Swapping side chains on a minibinder for a ferredoxin domain

The surface this minibinder covers is mostly beta strand: the target's N-terminal stretch, a neighbouring strand and some nearby loops. The target is a (2Fe-2S) ferredoxin domain-containing protein from Bacteroidota, possibly just one domain of it.

Target sequence: MSKTIHFPLQVIYGCSGSKCQKRGGKEIRKIMREELKMAGLKDQVEIVKTECTDRCKHGPIFCLQPQNIWLHDMSESQILQVFREKVLGK

Starting binder, 94 residues: MSLREKLEKLFEEAFDEAEENDLSPIEFLRRFIEKNRDLLIKEIIAERSDGSFNLLGMMIFRDGDEVFQADVFLNPDEDEDGEENLHVFLFNIR

Folding the sequences together gives this model.
């Protein structure tokens, strides 16, 4: 078993429940990873899958930490807009 | 010693104790909270019916002017169950 302490600037939790995946959650995480890499932030911002949050009818579900910003009832473009503004500083 | 260094040391020592005593992730978290209440100003432990939720808890610590948030979670690999990866994310917050 591995035990690790991380000191990221931010963490993005994304629900990986099957309904959130059907609503595009996995594709959104992939886009976020690519944009973090291009911005040079891959090592400072972690994207983490969470188990089902029981909120998947409002999915895809994301949470931006440590700001505690919850994203729900949003389109892919709306989610990515918040990500770009709050994480990438655009 | 900065709060970051204190927490890093405290978590590392707690990881060692958990391994030596075969503590479950939730037992680890509850023990950690109990041992470190004097630094802790807020904690939330995730409630689960079957123990499968990744994000086990969130804690806020303070020492003087420094405030840190710790998120504790299990990051199961995309592979199968059978390996647990316990992660702590420490955020400097103010």
């Amino acid at each position: 078993m591995s035990k690790t302490i991380h000191f990221p600037l931010q963490v993005i939790y994304g629900c990986s429940g099957s309904k959130c995946q059907k609503r595009g959650g996995k594709e959104i995480r992939k886009i976020m990873r690519e944009e973090l890499k291009m911005a040079g932030l891959k090592d400072q911002v972690e994207i983490v899958k969470t188990e089902c949050t029981d909120r998947c009818k409002h999915g895809p579900i994301f949470c931006l930490q440590p700001q505690n910003i919850w994203l729900h009832d949003m389109s892919e473009s709306q989610i990515l807009q918040v990500f770009r503004e709050k994480v990438l500083g655009k | 010693m900065s709060l970051r260094e204190k927490l890093e040391k405290l978590f590392e020592e707690a990881f060692d104790e958990a391994e030596e005593n075969d503590l479950s992730p939730i037992e680890f978290l509850r023990r950690f909270i109990e041992k470190n209440r004097d630094l802790l100003i807020k904690e939330i432990i995730a409630e689960r019916s079957d123990g499968s939720f990744n994000l086990l808890g969130m804690m806020i610590f303070r020492d003087g002017d420094e405030v840190f948030q710790a998120d504790v979670f299990l990051n199961p690999d995309e592979d199968e169950d059978g390996e647990e990866n316990l992660h702590v994310f420490l955020f400097n917050i103010r």

Every structure and binding outcome here comes from a computer model's assessment of the interface, with nothing measured in a lab.

At the start, the binder's fourth strand pairs with the backbone of target S2, T4 and H6. Its first helix covers target K3, I5 and F7, while its second and third strands reach target Y13, V48 and E51. Each mutant is made from, and compared with, the working design, meaning the best so far.

Q: What does E to L at position 8 do?

A: Predicted binding is about the same, so the swap is dropped. In the first helix, binder E8 rests against target F7, and leucine reaches target I5 as well. A greasy side chain suits those neighbours, but the added contact brings no clear benefit.

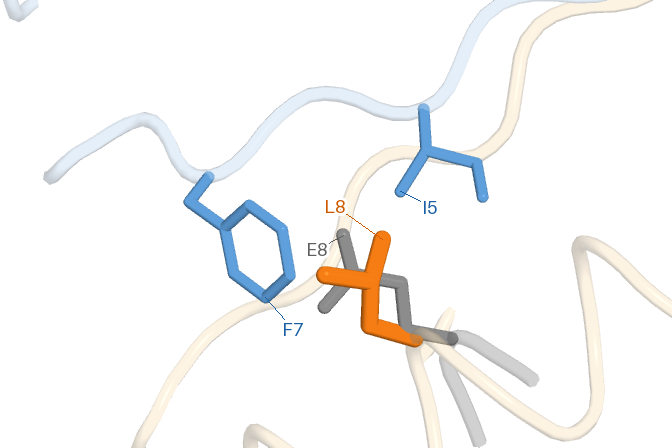
E to L at position 8 beside target I5 and F7, with the old side chain gray, the new one orange and target residues blue. Dashes in these pictures mark polar contacts in a single prediction; a bond that most other predictions lack is treated as absent in the text.

Q: How about R to Y at position 4, E to Q at 84, N to Y at 85 and I to V at 93?

A: The prediction hardly moves, and the starting design stays. Binder Y4 and V93 preserve the contacts with target F7 and P66, respectively. Binder Y85 settles against target S2, but Q84 loses the backbone hydrogen bond to that residue and only grazes target M1.

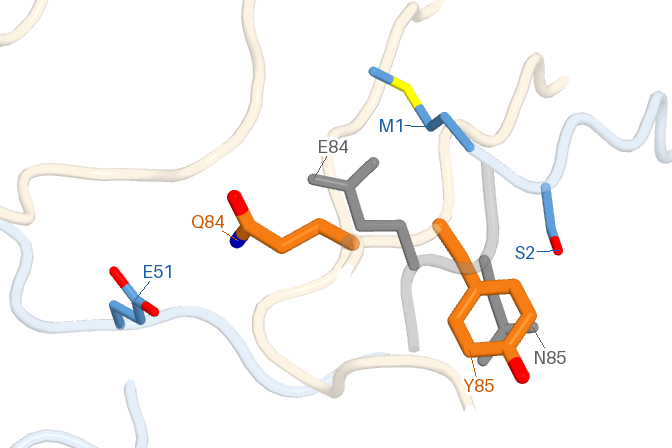
E to Q at position 84 and N to Y at 85, with target M1, S2 and E51.

Q: What comes of E to A at position 43, F to G at 53, N to Q at 54 and E to V at 84?

A: This mutant is predicted to bind better and becomes the working design. Binder G53 gives up phenylalanine's contacts with target E51 and T53. Binder Q54 keeps a hydrogen bond to the target E51 backbone, loses the one to K49 and now touches T50. Binder V84 still meets target M1 without the backbone bond to S2, and position 43 has no steady contact either way. These changes, mostly losses, don't explain the gain, and no single swap can take the credit.

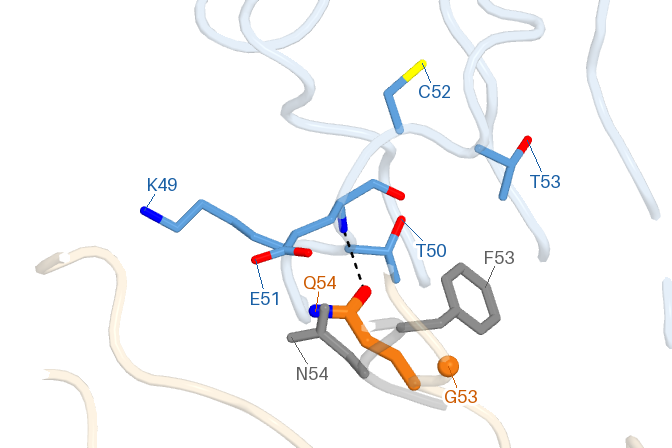
N to Q at position 54 and F to G at 53, with target K49 through T53.

Q: What happens with G to S at position 51?

A: The result is a predicted loss, so glycine stays. This binder loop residue goes from brushing target E51 to hydrogen bonding with it, and binder E78 gains a salt bridge to target R29. Meanwhile, binder Q69, F89 and L90 lose contact with target P66, P8 and I5, respectively. In this setting, the new polar contacts may not repay the lost packing.

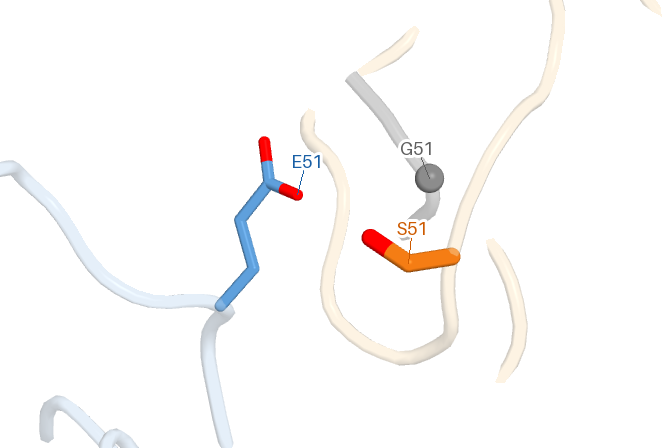
G to S at position 51 near target E51, with the old binder laid onto the new pose.

Q: And S to D at position 52?

A: It is predicted to bind far worse and is discarded. Binder S52 only skims target E51, and with aspartate the model cannot place the binder reliably. Repulsion between the acidic side chains is plausible, but remains a guess.

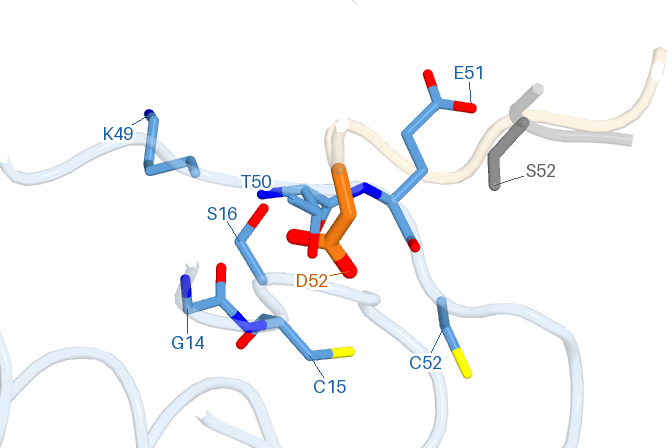
S to D at position 52, laid onto the earlier pose near target G14 through S16 and K49 through C52.

Q: What do E to L at position 12 and H to E at 87 do together?

A: They give a predicted gain, and both enter the working design. Binder L12 sits against target I5, which glutamate scarcely reached. Binder E87 loses histidine's hydrogen bond and close contact with target H6. Elsewhere, binder F15 picks up target T4 and binder P25 meets target M1. Better hydrophobic cover for target I5 is a reasonable explanation, though neither swap is tested alone.

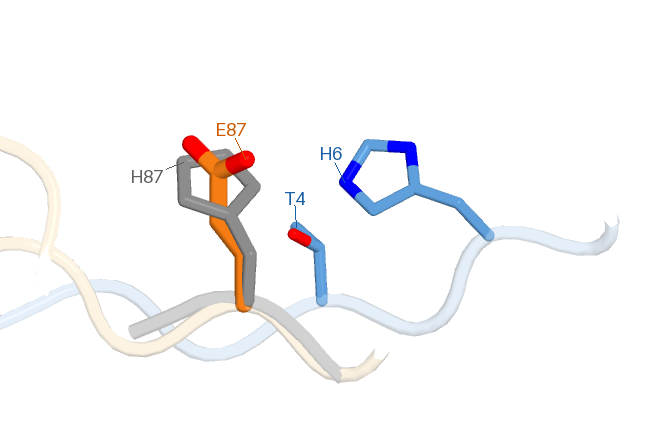
H to E at position 87, with target T4 and H6.

Q: How does L to I at position 90 fare?

A: A large predicted loss follows, and leucine stays. Isoleucine keeps the same contacts with target I5 and F7 and the backbone bond to H6. However, binder F89 loses target P8 and V11, and binder D71 loses its bond to target Q65. Branching closer to the backbone may disturb how the fourth strand sits.

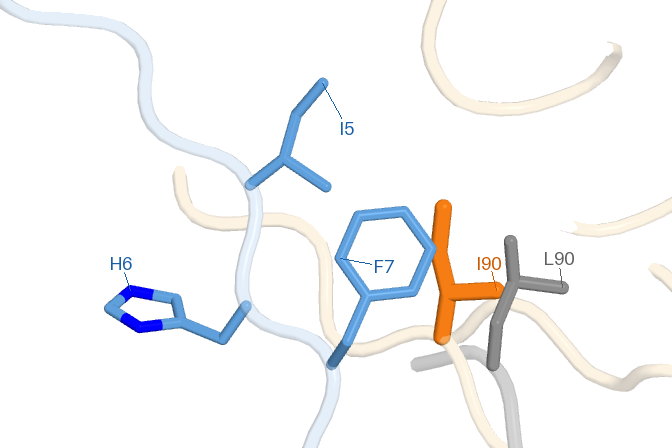
L to I at position 90, with target I5, H6 and F7.

Q: What about D to H at position 71 with F to R at 91?

A: The pair is predicted to bind far worse, so neither is kept. Binder F91 lies across target P8, Q10, V11, Q65 and P66, whereas arginine retains only V11 and bonds to Y13. Binder H71 trades aspartate's hydrogen bonds to target Y13 and Q65 for contacts with E46 and V48. The lost aromatic cover, the rearranged hydrogen bonds or both could be responsible.

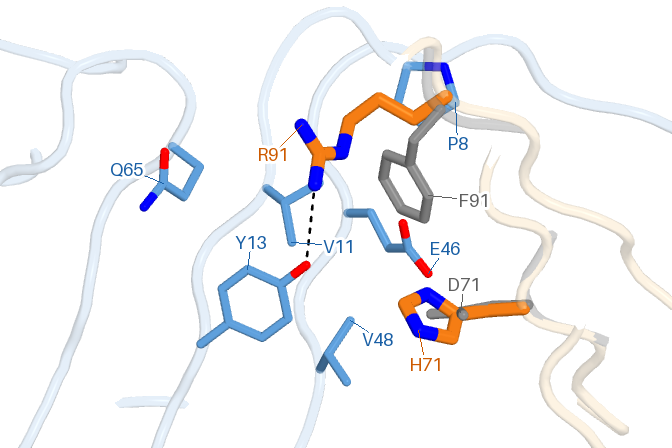
F to R at position 91 and D to H at 71 near target P8, V11, Y13, E46, V48 and Q65, with the old binder laid onto the new pose.

Q: What follows from L to E at position 86?

A: Predicted binding is much worse, and the swap is set aside. Binder L86 pairs with the backbone of target S2 and T4, but glutamate only grazes T4 and the binder shifts. Backbone bonds don't use the side chain directly, so leucine probably helps hold the strand where they can form.

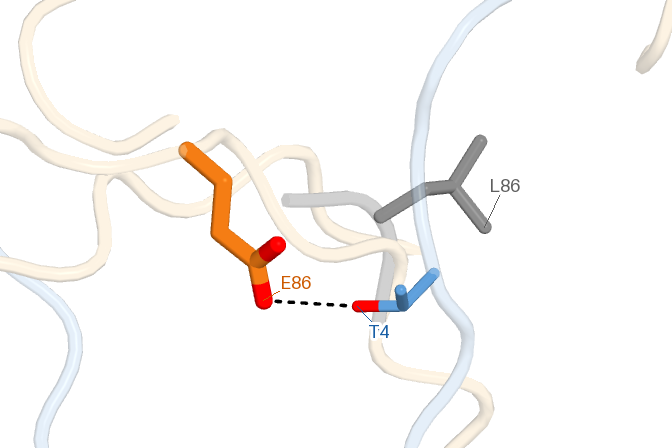
L to E at position 86 near target T4, with the old binder laid onto the new pose.

Q: How does E to F at position 19 turn out?

A: This one is predicted to bind worse, so glutamate remains. Either side chain makes only glancing contact with target K3. Losing a negative charge near that lysine might matter, as might binder F15 slipping off target T4, but the contacts give no clear cause.

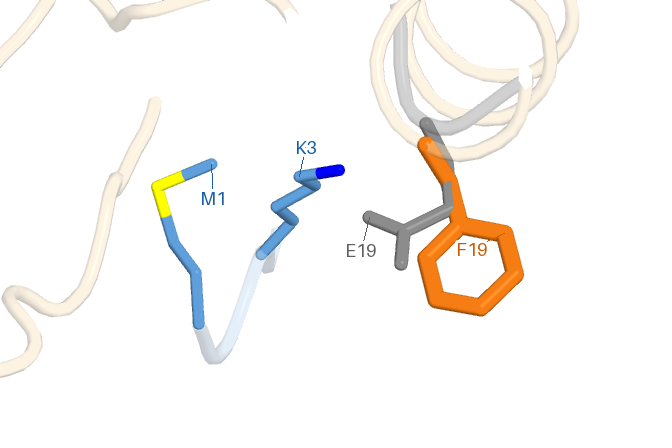
E to F at position 19, with target M1 and K3.

Q: What happens with E to W at position 8, L to W at 12, V to S at 88 and I to Y at 93?

A: The predicted loss is large, and none is carried forward. The old residues meet target F7, I5, the T4 and H6 backbone, and P66, respectively, while the mutant has no dependable placement. Bulky rings may crowd the interface, and serine favors strands less than valine does, but these effects can't be separated.

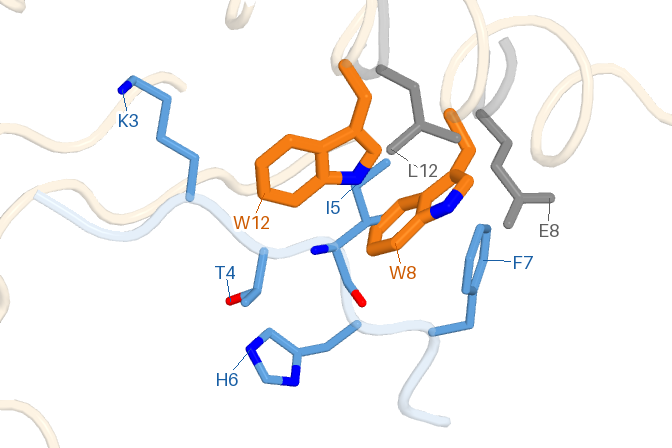
E to W at position 8 and L to W at 12, laid onto the earlier pose beside target K3 through F7.

Q: And F to H at position 15, Q to W at 69, N to L at 85 and F to I at 89?

A: This mutant is predicted to bind far worse and is dropped. Binder H15 adds contacts with target M1 and S2, but binder W69 loses target P66. Binder L85 exchanges a hydrogen bond to target S2 for contact with T4, and binder I89 no longer reaches target H6. The pose shifts, taking binder F11 and L12 off target I5, which may outweigh the additions.

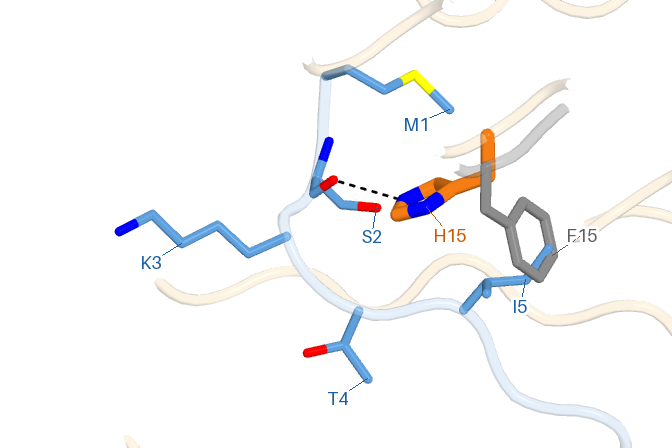
F to H at position 15 near target M1 through I5, with the old binder laid onto the new pose.

Q: What does D to P at position 71 do?

A: It brings a large predicted loss, so aspartate stays. Binder D71 hydrogen bonds to target Y13 and Q65, while proline merely brushes Y13 and V48. Proline also lacks the backbone NH used in strand pairing. The earlier histidine mutant loses the same side-chain bonds, which suggests they matter.

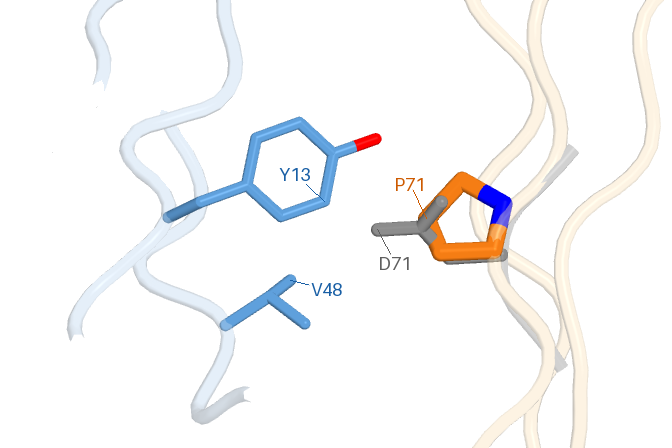
D to P at position 71 near target Y13 and V48, with the old binder laid onto the new pose.

Q: How about V to T at position 84?

A: Predicted binding is essentially unchanged, and valine is retained. In the working design, binder V84 lightly touches target M1, and the similarly shaped threonine skims M1 and S2. Such loose contact seems indifferent to a hydroxyl replacing a methyl group.

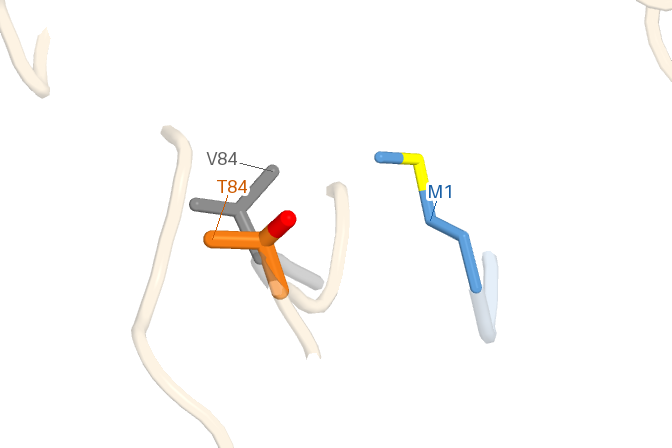
V to T at position 84, with target M1.

Q: What comes of E to K at position 8, L to N at 86, E to N at 87 and L to V at 90?

A: Binding is predicted to be far worse, and the working design stands. The old residues line target S2 through F7, but the model finds no trustworthy arrangement for the mutant. The earlier single swaps make binder positions 86 and 90 likely suspects, without settling the matter.

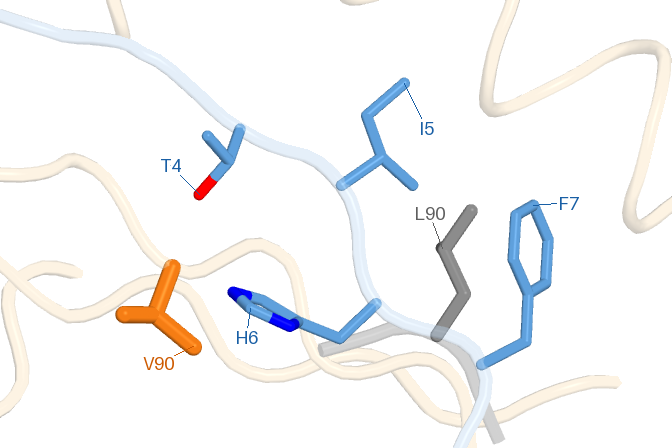
L to V at position 90, laid onto the earlier pose beside target T4 through F7.

Q: What does G to S at position 51 do on the current working design?

A: Here it is predicted to bind better, and it is kept. Neither residue has a steady target contact. Binder G53 gains a backbone bond to target E51 and binder E87 bonds to target H6, while binder Q54 loses its packing against target T50 and E51. The effect looks indirect, perhaps through loop shape. The same swap gives a predicted loss without binder L12 and E87, so its value appears to depend on the surrounding sequence.

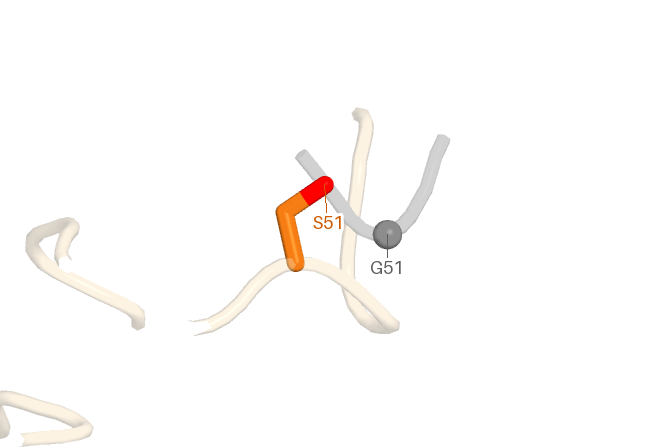
G to S at position 51, with no target residue close enough to be drawn.

That mutant is the best design overall. It is predicted to bind far better than the start, with a confidently modelled interface, and carries the new binder residues L12, A43, S51, G53, Q54, V84 and E87.

Final sequence: MSLREKLEKLFLEAFDEAEENDLSPIEFLRRFIEKNRDLLIKAIIAERSDSSGQLLGMMIFRDGDEVFQADVFLNPDEDEDGEVNLEVFLFNIR

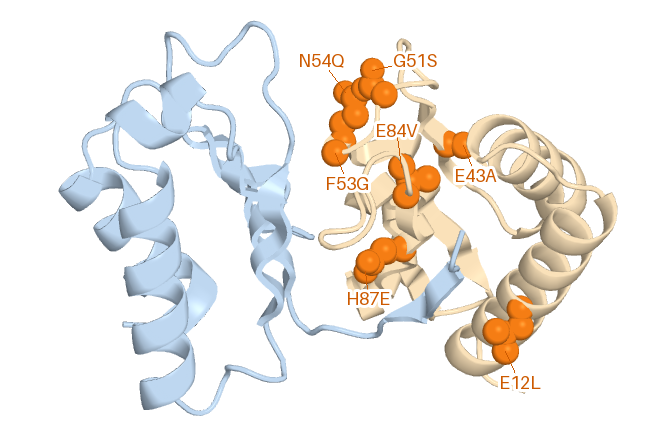
The whole final complex, with the target pale blue, the binder pale orange and side chains that differ from the start as orange spheres.

Against this target, the predictions favor a binder strand whose positions 86, 88 and 90 pair with the backbone of target S2, T4 and H6. Leucine is preferred over glutamate at 86 and even over isoleucine at 90. The best design keeps valine at 88 and aromatic rings at 89 and 91, the rings covering the patch around target P8, V11 and P66, though those three positions are only changed alongside others.

Around that strand, the predictions favor hydrophobic binder residues at 11, 12 and 15 over target I5, and aspartate at binder position 71 to accept hydrogen bonds from target Y13 and Q65. There is some freedom at binder positions 8 and 84, while serine at 51 helps only in context. The predictions argue against aspartate at 52, phenylalanine at 19 and proline at 71, and against gaining new contacts at the cost of the strand pairing and the packing around it.